A loop tryptophan, flanked by an arginine and an aspartate, is the most distinctive residue of this site on a class I SAM-dependent methyltransferase. The rest of the site mixes small nonpolar side chains, exposed backbone and further arginines. All structures and outcomes described here are computed predictions, plausible but untested by experiment.

Target sequence: MSMAPGSGAGHREGSLAGALRVPLRPPVPPLAARLPAAGAATAAPWSADPYSDALRTGQGPLYLRRPDGWLLPLEVERWCGRADAADLEALRRCKGAVLDVGCGPGRLVAELAARGWAALGIDVSEAAVAHTVRLGGQALRRSVFEPLPGEGRWDTALLIDGNVGIGGDPAALLRRMSQVLAPGGLLIAETVPDLDIDERVSVHVVRVTGAHGDAGDVGPAFPWARLGTPALLRHATRAGWRPDGQWATGGRSFVALRNRRNFPTRSSAEPPNSTAVISSQRDRKSSPERPVADL

Starting binder sequence: MDIDTIKLFADIMEEEFEKRIGKSDTDDNIEEKKRILNAAVYLYNQLYGEKLEIDMDGLDSEEIDEYIEILQEFIREYLEEL

Predicted complex (target, then binder):
Amino acid sequence: MSMAPGSGAGHREGSLAGALRVPLRPPVPPLAARLPAAGAATAAPWSADPYSDALRTGQGPLYLRRPDGWLLPLEVERWCGRADAADLEALRRCKGAVLDVGCGPGRLVAELAARGWAALGIDVSEAAVAHTVRLGGQALRRSVFEPLPGEGRWDTALLIDGNVGIGGDPAALLRRMSQVLAPGGLLIAETVPDLDIDERVSVHVVRVTGAHGDAGDVGPAFPWARLGTPALLRHATRAGWRPDGQWATGGRSFVALRNRRNFPTRSSAEPPNSTAVISSQRDRKSSPERPVADL
Amino acid sequence: MDIDTIKLFADIMEEEFEKRIGKSDTDDNIEEKKRILNAAVYLYNQLYGEKLEIDMDGLDSEEIDEYIEILQEFIREYLEEL
């Protein structure tokens, strides 16, 4: 039943505040729900996780480590900061309802929310989801491979900050994303700049602390993938996606893909290629970083 | 943001809440309900031009459900009047 007759239609302000103040009892938390039990499933295993610890502090150094010992820096400080110019260029291409897959601490979701857009982040890390909510974004703790709200109805999805690597099987991830997006929906993915890399590896997160460098915590191993633009395009074409552009800016590289489950008209002005803004720069991770050729 | 996108997002959050209503109140279920409440507050504020904030610490599962249900009714009423 209608609680308050003035639901506040043409005068839509204020009426909810009165409704919410009416007879909510003061919170009396059940002890188990408020105080973690010893080793409560809510916290203990994840608070030892170096990824979650770094998100809580906003500080690295944090790395992915391959079995051969190679270390790839994780840019925790950038992820916990504000969306940068390259992020904003990707976000300007978003349309409709946006799903940020692997949202991390939520900088992209929070930016979209601050602009009044409908955006949801998903991540498997409780620390990431909690951070996203604290920034004013909306997020749920989910794997992209689990059932998601709104499957088949999302207009844009993001795989930024290397998240094409989720699951370690790009073909499977791209098939999954085709199920998640609406027909004709847009996938924006970030790729490794200037390399035709197609790498599937088992990795784990390591945090370096102290004078010895390797004395820090080490997380459990998980499958991952790293893709350059040419490799992503090959996987995407095989999975039925239609390329819809690529660009590079600030040393970062991006691809737009269209979900082909309907008959999207590829523009008759199929872009010859975007000439990258500048792709200068190598060495965000010491990989070569030339601008990708025009699309 | 256009209204059709807001309607979609509201439907998505309502669908997510329906899966949890009446379920066991594990810590995980309660935390996800708080995130749905956070999304409902966001939508309410966008539609009504308000800055409602709810202190979620100290809410039990029934209180969270009540807040979500109330907010979803206001959101639905706004959207139906358009």

The binder has 82 residues and three helices. Helix 1 lies against that tryptophan, the target's Trp154. Helix 2 runs along target residues Gln138 to Arg142, and helix 3 covers the target's Leu16 and Leu20. Every substitution is made in the binder, and each design is compared with the best design so far.

## Design 1: positions 47 and 74

With methionine in place of Leu47 and histidine in place of Phe74, the modelled interaction gets weaker. Phe74 rests against the target's Ser15, Leu16 and Ala19, whereas Leu47 only grazes target Arg12. Neither replacement holds a contact. Losing the nonpolar ring is the likelier cause, although the substitutions are not separated.

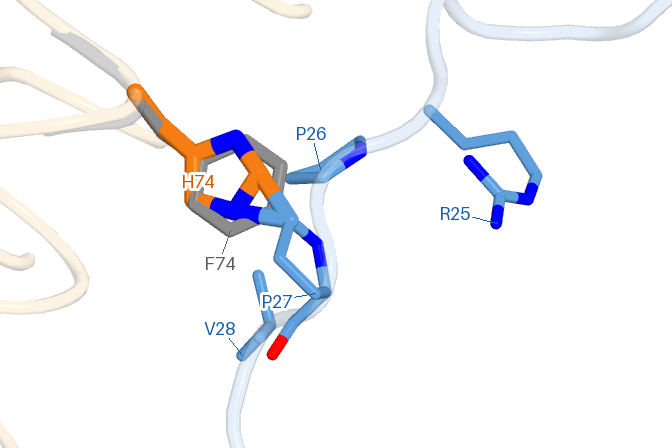
Histidine (orange) in place of Phe74 (gray), with the old binder overlaid on the new pose and target Arg25, Pro26, Pro27 and Val28 in blue. Dashes in these pictures mark polar contacts in a single prediction; the description keeps to bonds found in a majority of the models.

## Design 2: positions 1 and 66

Valine in place of Met1, together with leucine in place of Glu66, is expected to reduce affinity sharply. The shorter valine still reaches the target's Gly116 and Trp117 but misses Ala118. Position 66 has no lasting contact either way. The binder shifts and loses contacts with target Leu120 and Val133, but this pairing cannot show which substitution is responsible.

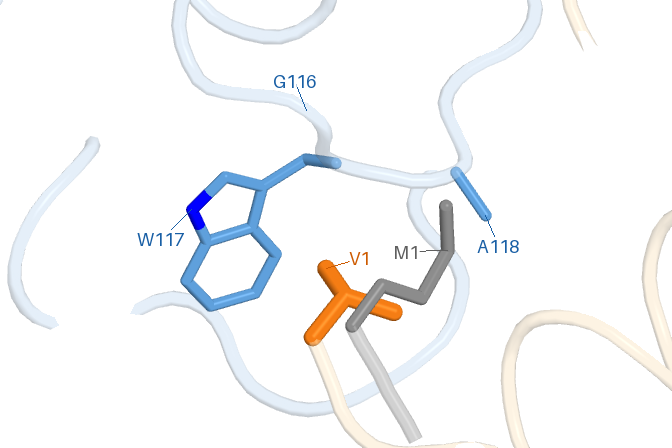
Valine in place of Met1, beside target Gly116, Trp117 and Ala118.

## Design 3: position 32

Valine in place of Glu32 makes the modelled interaction much weaker. The glutamate forms a salt bridge with the target's Arg142 and a hydrogen bond to the backbone of Arg141. Valine's side chain can do neither, so helix 2 probably loses a polar anchor.

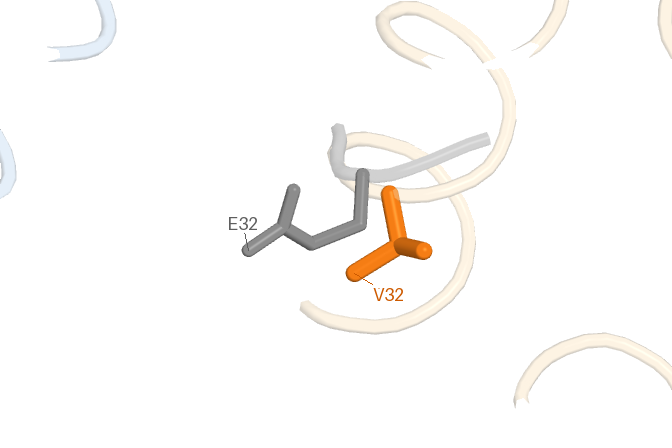
Valine in place of Glu32, with the old binder overlaid on the new pose.

## Design 4: position 30

With methionine in place of Ile30, predicted affinity falls steeply. Neither residue stays in touch with the target, so direct contacts offer no explanation. The binder's Asn38 and Ala39 rearrange their contacts, suggesting that the substitution disturbs how helix 2 sits.

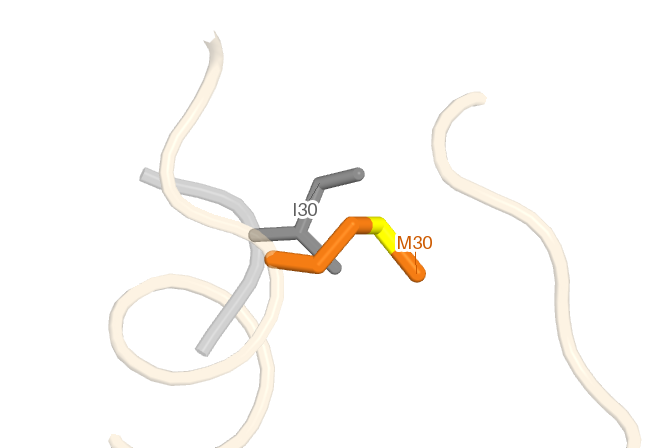
Methionine in place of Ile30, with the old binder overlaid on the new pose.

## Design 5: positions 47 and 74

Tyrosine in place of Leu47 and asparagine in place of Phe74 are expected to reduce affinity greatly. The binder can no longer be placed reliably, so its new contacts are unknown. As in design 1, a more polar residue replaces the ring covering the target's Leu16 and Ala19, but again position 47 may share the blame.

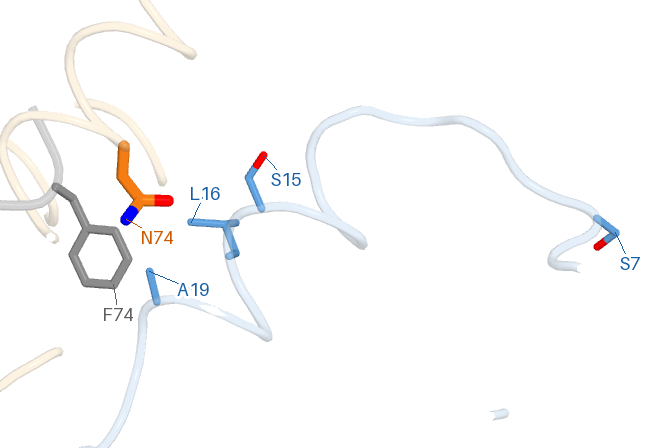
Asparagine in place of Phe74, with target Ser7, Ser15, Leu16 and Ala19.

## Design 6: position 12

The design with valine in place of Ile12 has a weaker modelled interaction. One carbon smaller, valine keeps the target's Pro149 and Trp154 but loses Gly150, and the binder's Phe9 also slips off Trp154. Isoleucine seems to fill this nonpolar corner better.

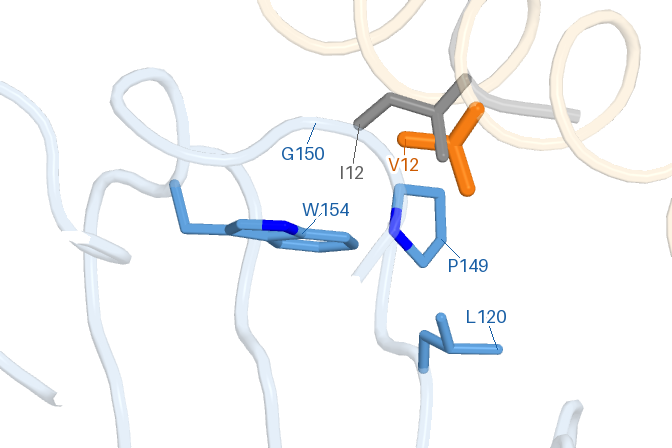
Valine in place of Ile12, near target Leu120, Pro149, Gly150 and Trp154.

## Design 7: position 32

Arginine in place of Glu32 is expected to reduce affinity severely. No dependable binding arrangement emerges. The substitution removes the acid that pairs with the target's Arg142 and brings a positive charge toward both Arg141 and Arg142, making repulsion a reasonable inference.

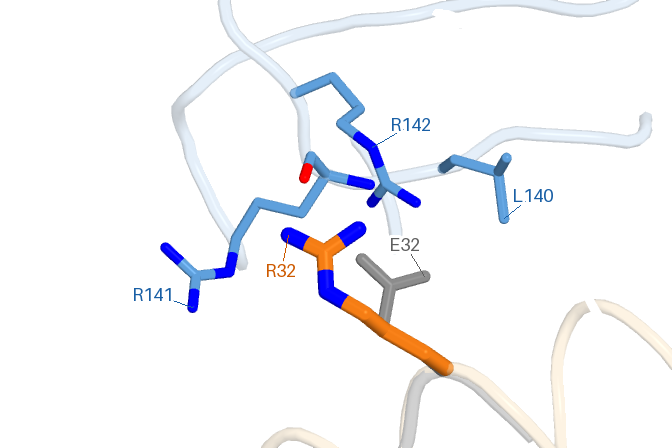
Arginine in place of Glu32, overlaid on the earlier pose beside target Leu140, Arg141 and Arg142.

## Design 8: position 50

Alanine in place of Glu50 leaves predicted affinity about the same. This loop position has no persistent target contact before or after. The binder's Asp11 loses its salt bridge to target Arg153, and its Met13 leaves target Leu120, so those contacts appear dispensable. The substitution is not kept.

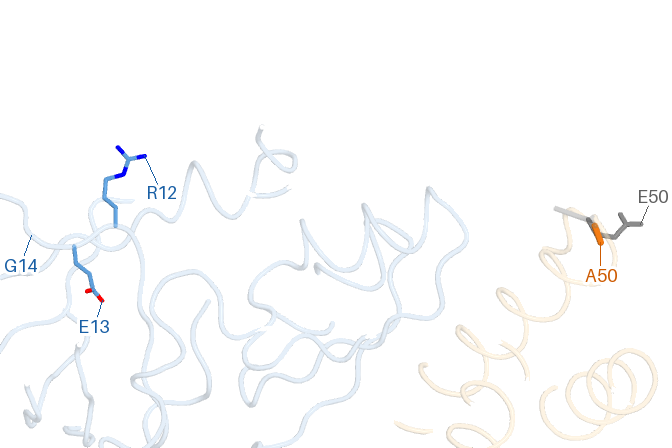
Alanine in place of Glu50, near target Arg12, Glu13 and Gly14.

## Design 9: positions 16 and 39

With alanine in place of Glu16 and isoleucine in place of Ala39, the modelled interaction is essentially unchanged. Alanine gives up the salt bridge to the target's Arg142 and the packing against Leu140 and Pro149. Isoleucine keeps target Gln138 and adds Leu140. A gain may offset a loss, or both may matter little. Neither is carried forward.

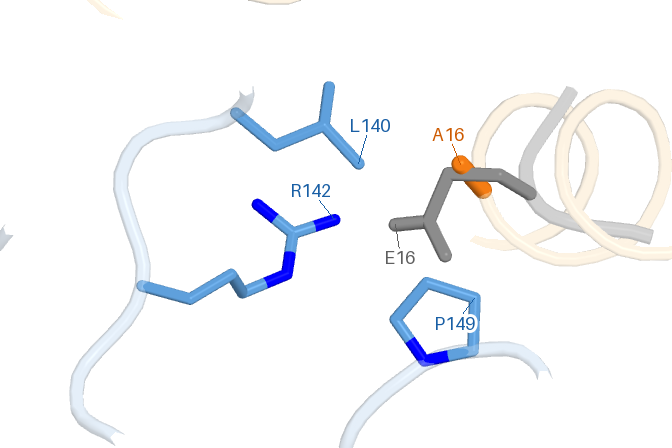
Alanine in place of Glu16, facing target Leu140, Arg142 and Pro149.

## Design 10: position 66

Leucine in place of Glu66, now alone, makes the modelled interaction far weaker. The glutamate has no regular partner on the target, and the variant's placement is uncertain, so contacts do not explain the result. This substitution could be enough to account for design 2.

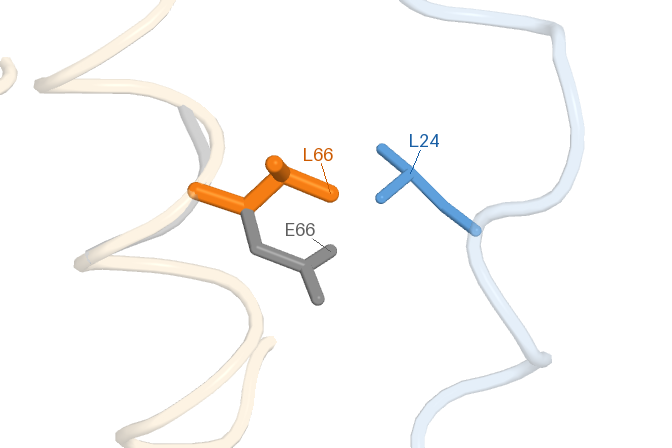
Leucine in place of Glu66, overlaid on the earlier pose near target Leu24.

## Design 11: position 1

Histidine in place of Met1 is expected to enhance affinity. Like methionine, it lies against the target's Gly116 and Trp117, but it loses Ala118 as the binder shifts. No new contact explains the gain, though a polar ring may suit the end of the chain. This becomes the best design so far, and His1 is carried forward.

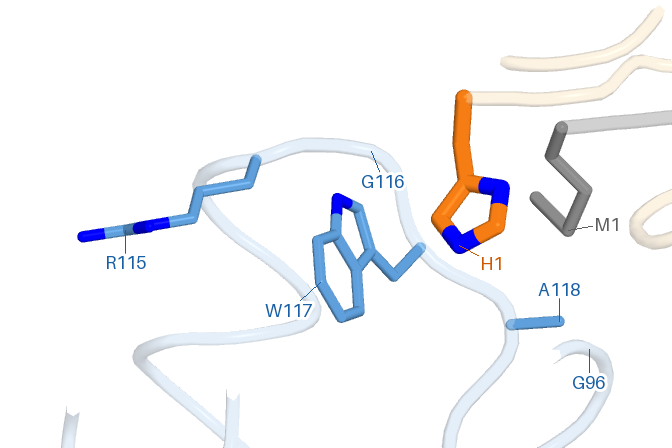
Histidine in place of Met1, with the old binder overlaid on the new pose near target Gly96, Arg115, Gly116, Trp117 and Ala118.

## Design 12: positions 5 and 47

With methionine in place of Thr5 and lysine in place of Leu47, the modelled interaction gets much weaker. Thr5 fits against the target's Gly96 and Ala97, while Leu47 makes no lasting contact. Methionine may be too long, or lysine may disturb the binder itself. The predicted complex is too uncertain to tell.

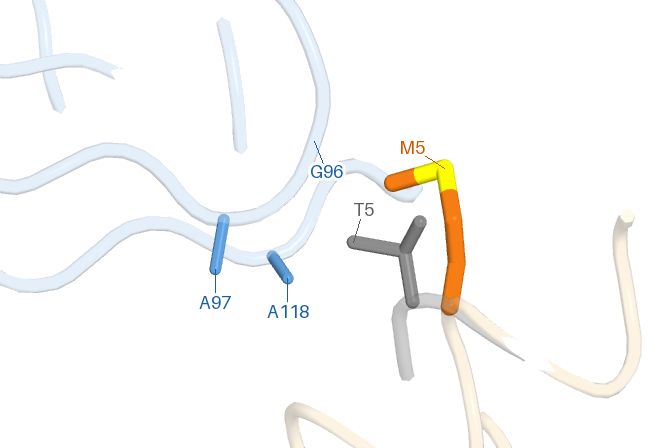
Methionine in place of Thr5, overlaid on the earlier pose beside target Gly96, Ala97 and Ala118.

## Design 13: positions 42 and 81

With tryptophan in place of Tyr42 and alanine in place of Glu81, the modelled interaction gets stronger. Tyrosine touches the target's Ala113 and Gln138 and hydrogen bonds to the backbone of Trp117. Tryptophan bonds instead to the backbone of Ala113, keeps the earlier packing and spreads over Gly116, Trp117 and Ala118.

A broad ring with a hydrogen bond donor suits a surface of small residues and open backbone. Position 81 contacts the target in neither form, so tryptophan is the likelier contributor, though it is not tested alone. Both substitutions join His1 in the best design so far.

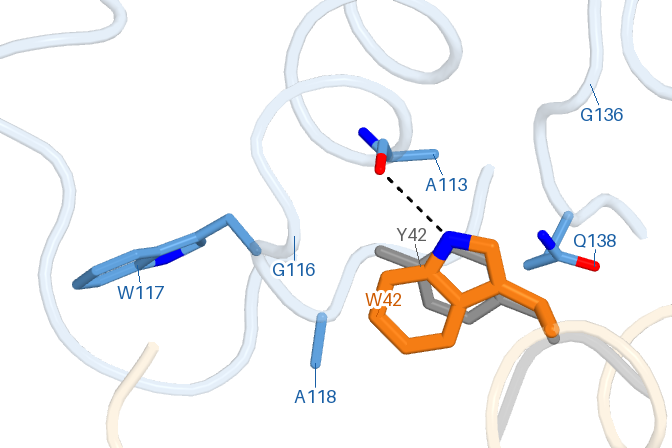
Tryptophan in place of Tyr42, with the old binder overlaid on the new pose near target Ala113, Gly116, Trp117, Ala118 and Gln138.

## Design 14: positions 12 and 32

Combining valine in place of Ile12 with alanine in place of Glu32 is expected to reduce affinity. This time valine retains the target's Pro149, Gly150 and Trp154. Alanine merely brushes target Leu140 and loses the polar links to Arg141 and Arg142. The contacts point to position 32, but design 6 suggests that valine can carry a cost too.

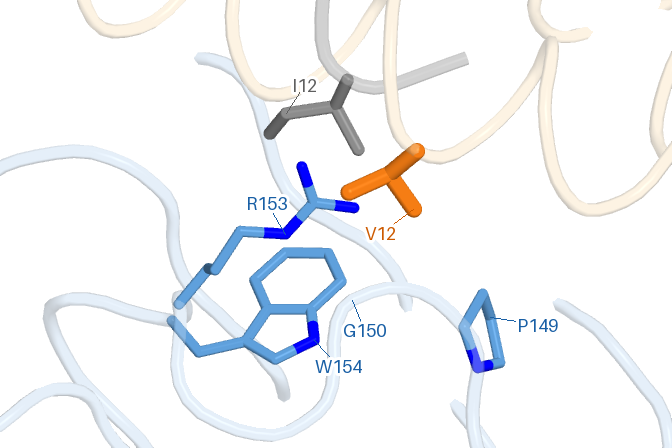
Valine in place of Ile12, near target Pro149, Gly150, Arg153 and Trp154.

## Design 15: positions 9 and 73

Valine in place of Phe9, paired with leucine in place of Glu73, leaves the modelled interaction far weaker. Phenylalanine spans the target's Ala118, Ala119, Gln138 and Trp154, while valine reaches only Ala118. The resulting gap is a plausible cause. Position 73 stays off the target, but so does Glu66, so its involvement cannot be excluded.

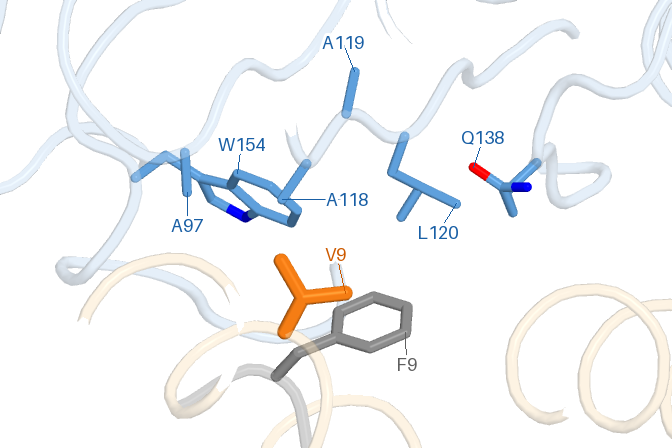
Valine in place of Phe9, among target Ala97, Ala118, Ala119, Leu120, Gln138 and Trp154.

## Design 16: position 70

Leucine in place of Ile70 has little effect on expected affinity. The differently branched side chain loses touch with the target's Leu20, suggesting that this contact contributes little. Isoleucine stays.

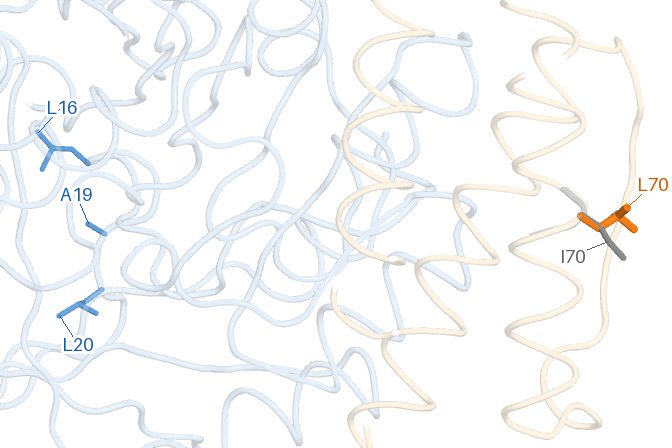
Leucine in place of Ile70, near target Leu16, Ala19 and Leu20.

## Design 17: positions 8 and 44

With phenylalanine in place of both Leu8 and Tyr44, the modelled interaction holds about level. Position 8 keeps the target's Arg153 and adds Ala97, Gly150 and Trp154. Position 44 loses target Leu16, and the binder's Asn38 loses its hydrogen bond to target Gln138. These changes may cancel, and neither substitution is retained.

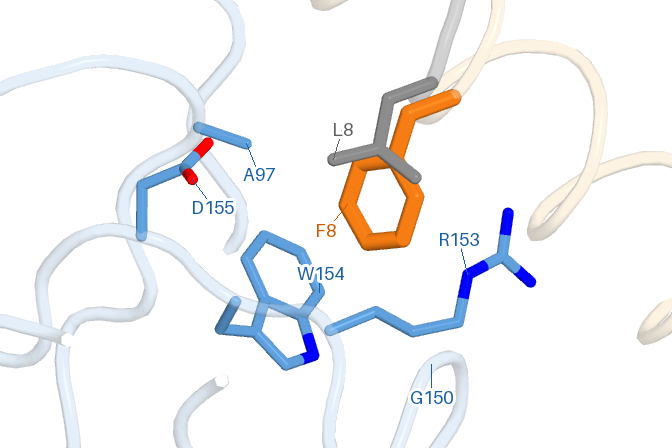
Phenylalanine in place of Leu8, near target Ala97, Gly150, Arg153, Trp154 and Asp155.

## What this target wants

The best design overall is design 13, carrying His1, Trp42 and Ala81. Its interface is modelled with confidence, and its predicted interaction is far stronger than that of the starting binder.

Final binder sequence: HDIDTIKLFADIMEEEFEKRIGKSDTDDNIEEKKRILNAAVWLYNQLYGEKLEIDMDGLDSEEIDEYIEILQEFIREYLEAL

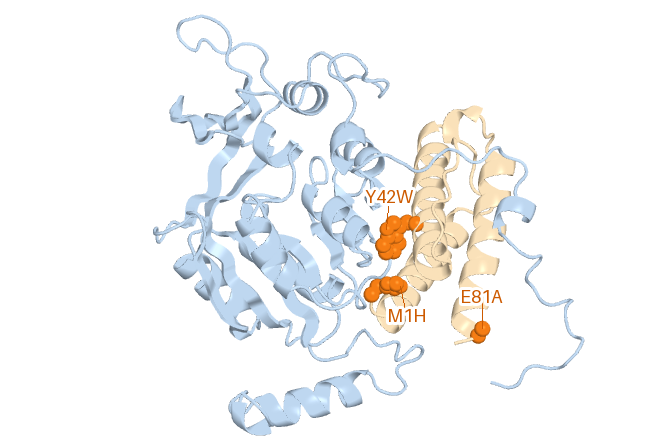
The final complex, with the target in pale blue, the binder in pale orange and side chains that differ from the start as orange spheres.

The predictions favor an acid at binder position 32, facing the target's Arg141 and Arg142, and isoleucine over valine at position 12, against target Pro149 and Trp154. Single substitutions support both. Histidine is also preferred at position 1, although it holds no stable contact in the final model.

Paired substitutions suggest that aromatic side chains carry much of the remaining interface: the binder's Phe9 between target Ala118 and Trp154, its Trp42 over the backbone around target Ala113 and Gly116, and its Phe74 on target Leu16 and Ala19.

The predictions disfavor removing or reversing the charge at binder position 32, shrinking position 12 and, less certainly, shrinking position 9, making position 74 polar or combining Met5 with Lys47. They also favor keeping the binder's Ile30 and Glu66, since even a residue with no direct hold on the target can matter greatly to the modelled interaction.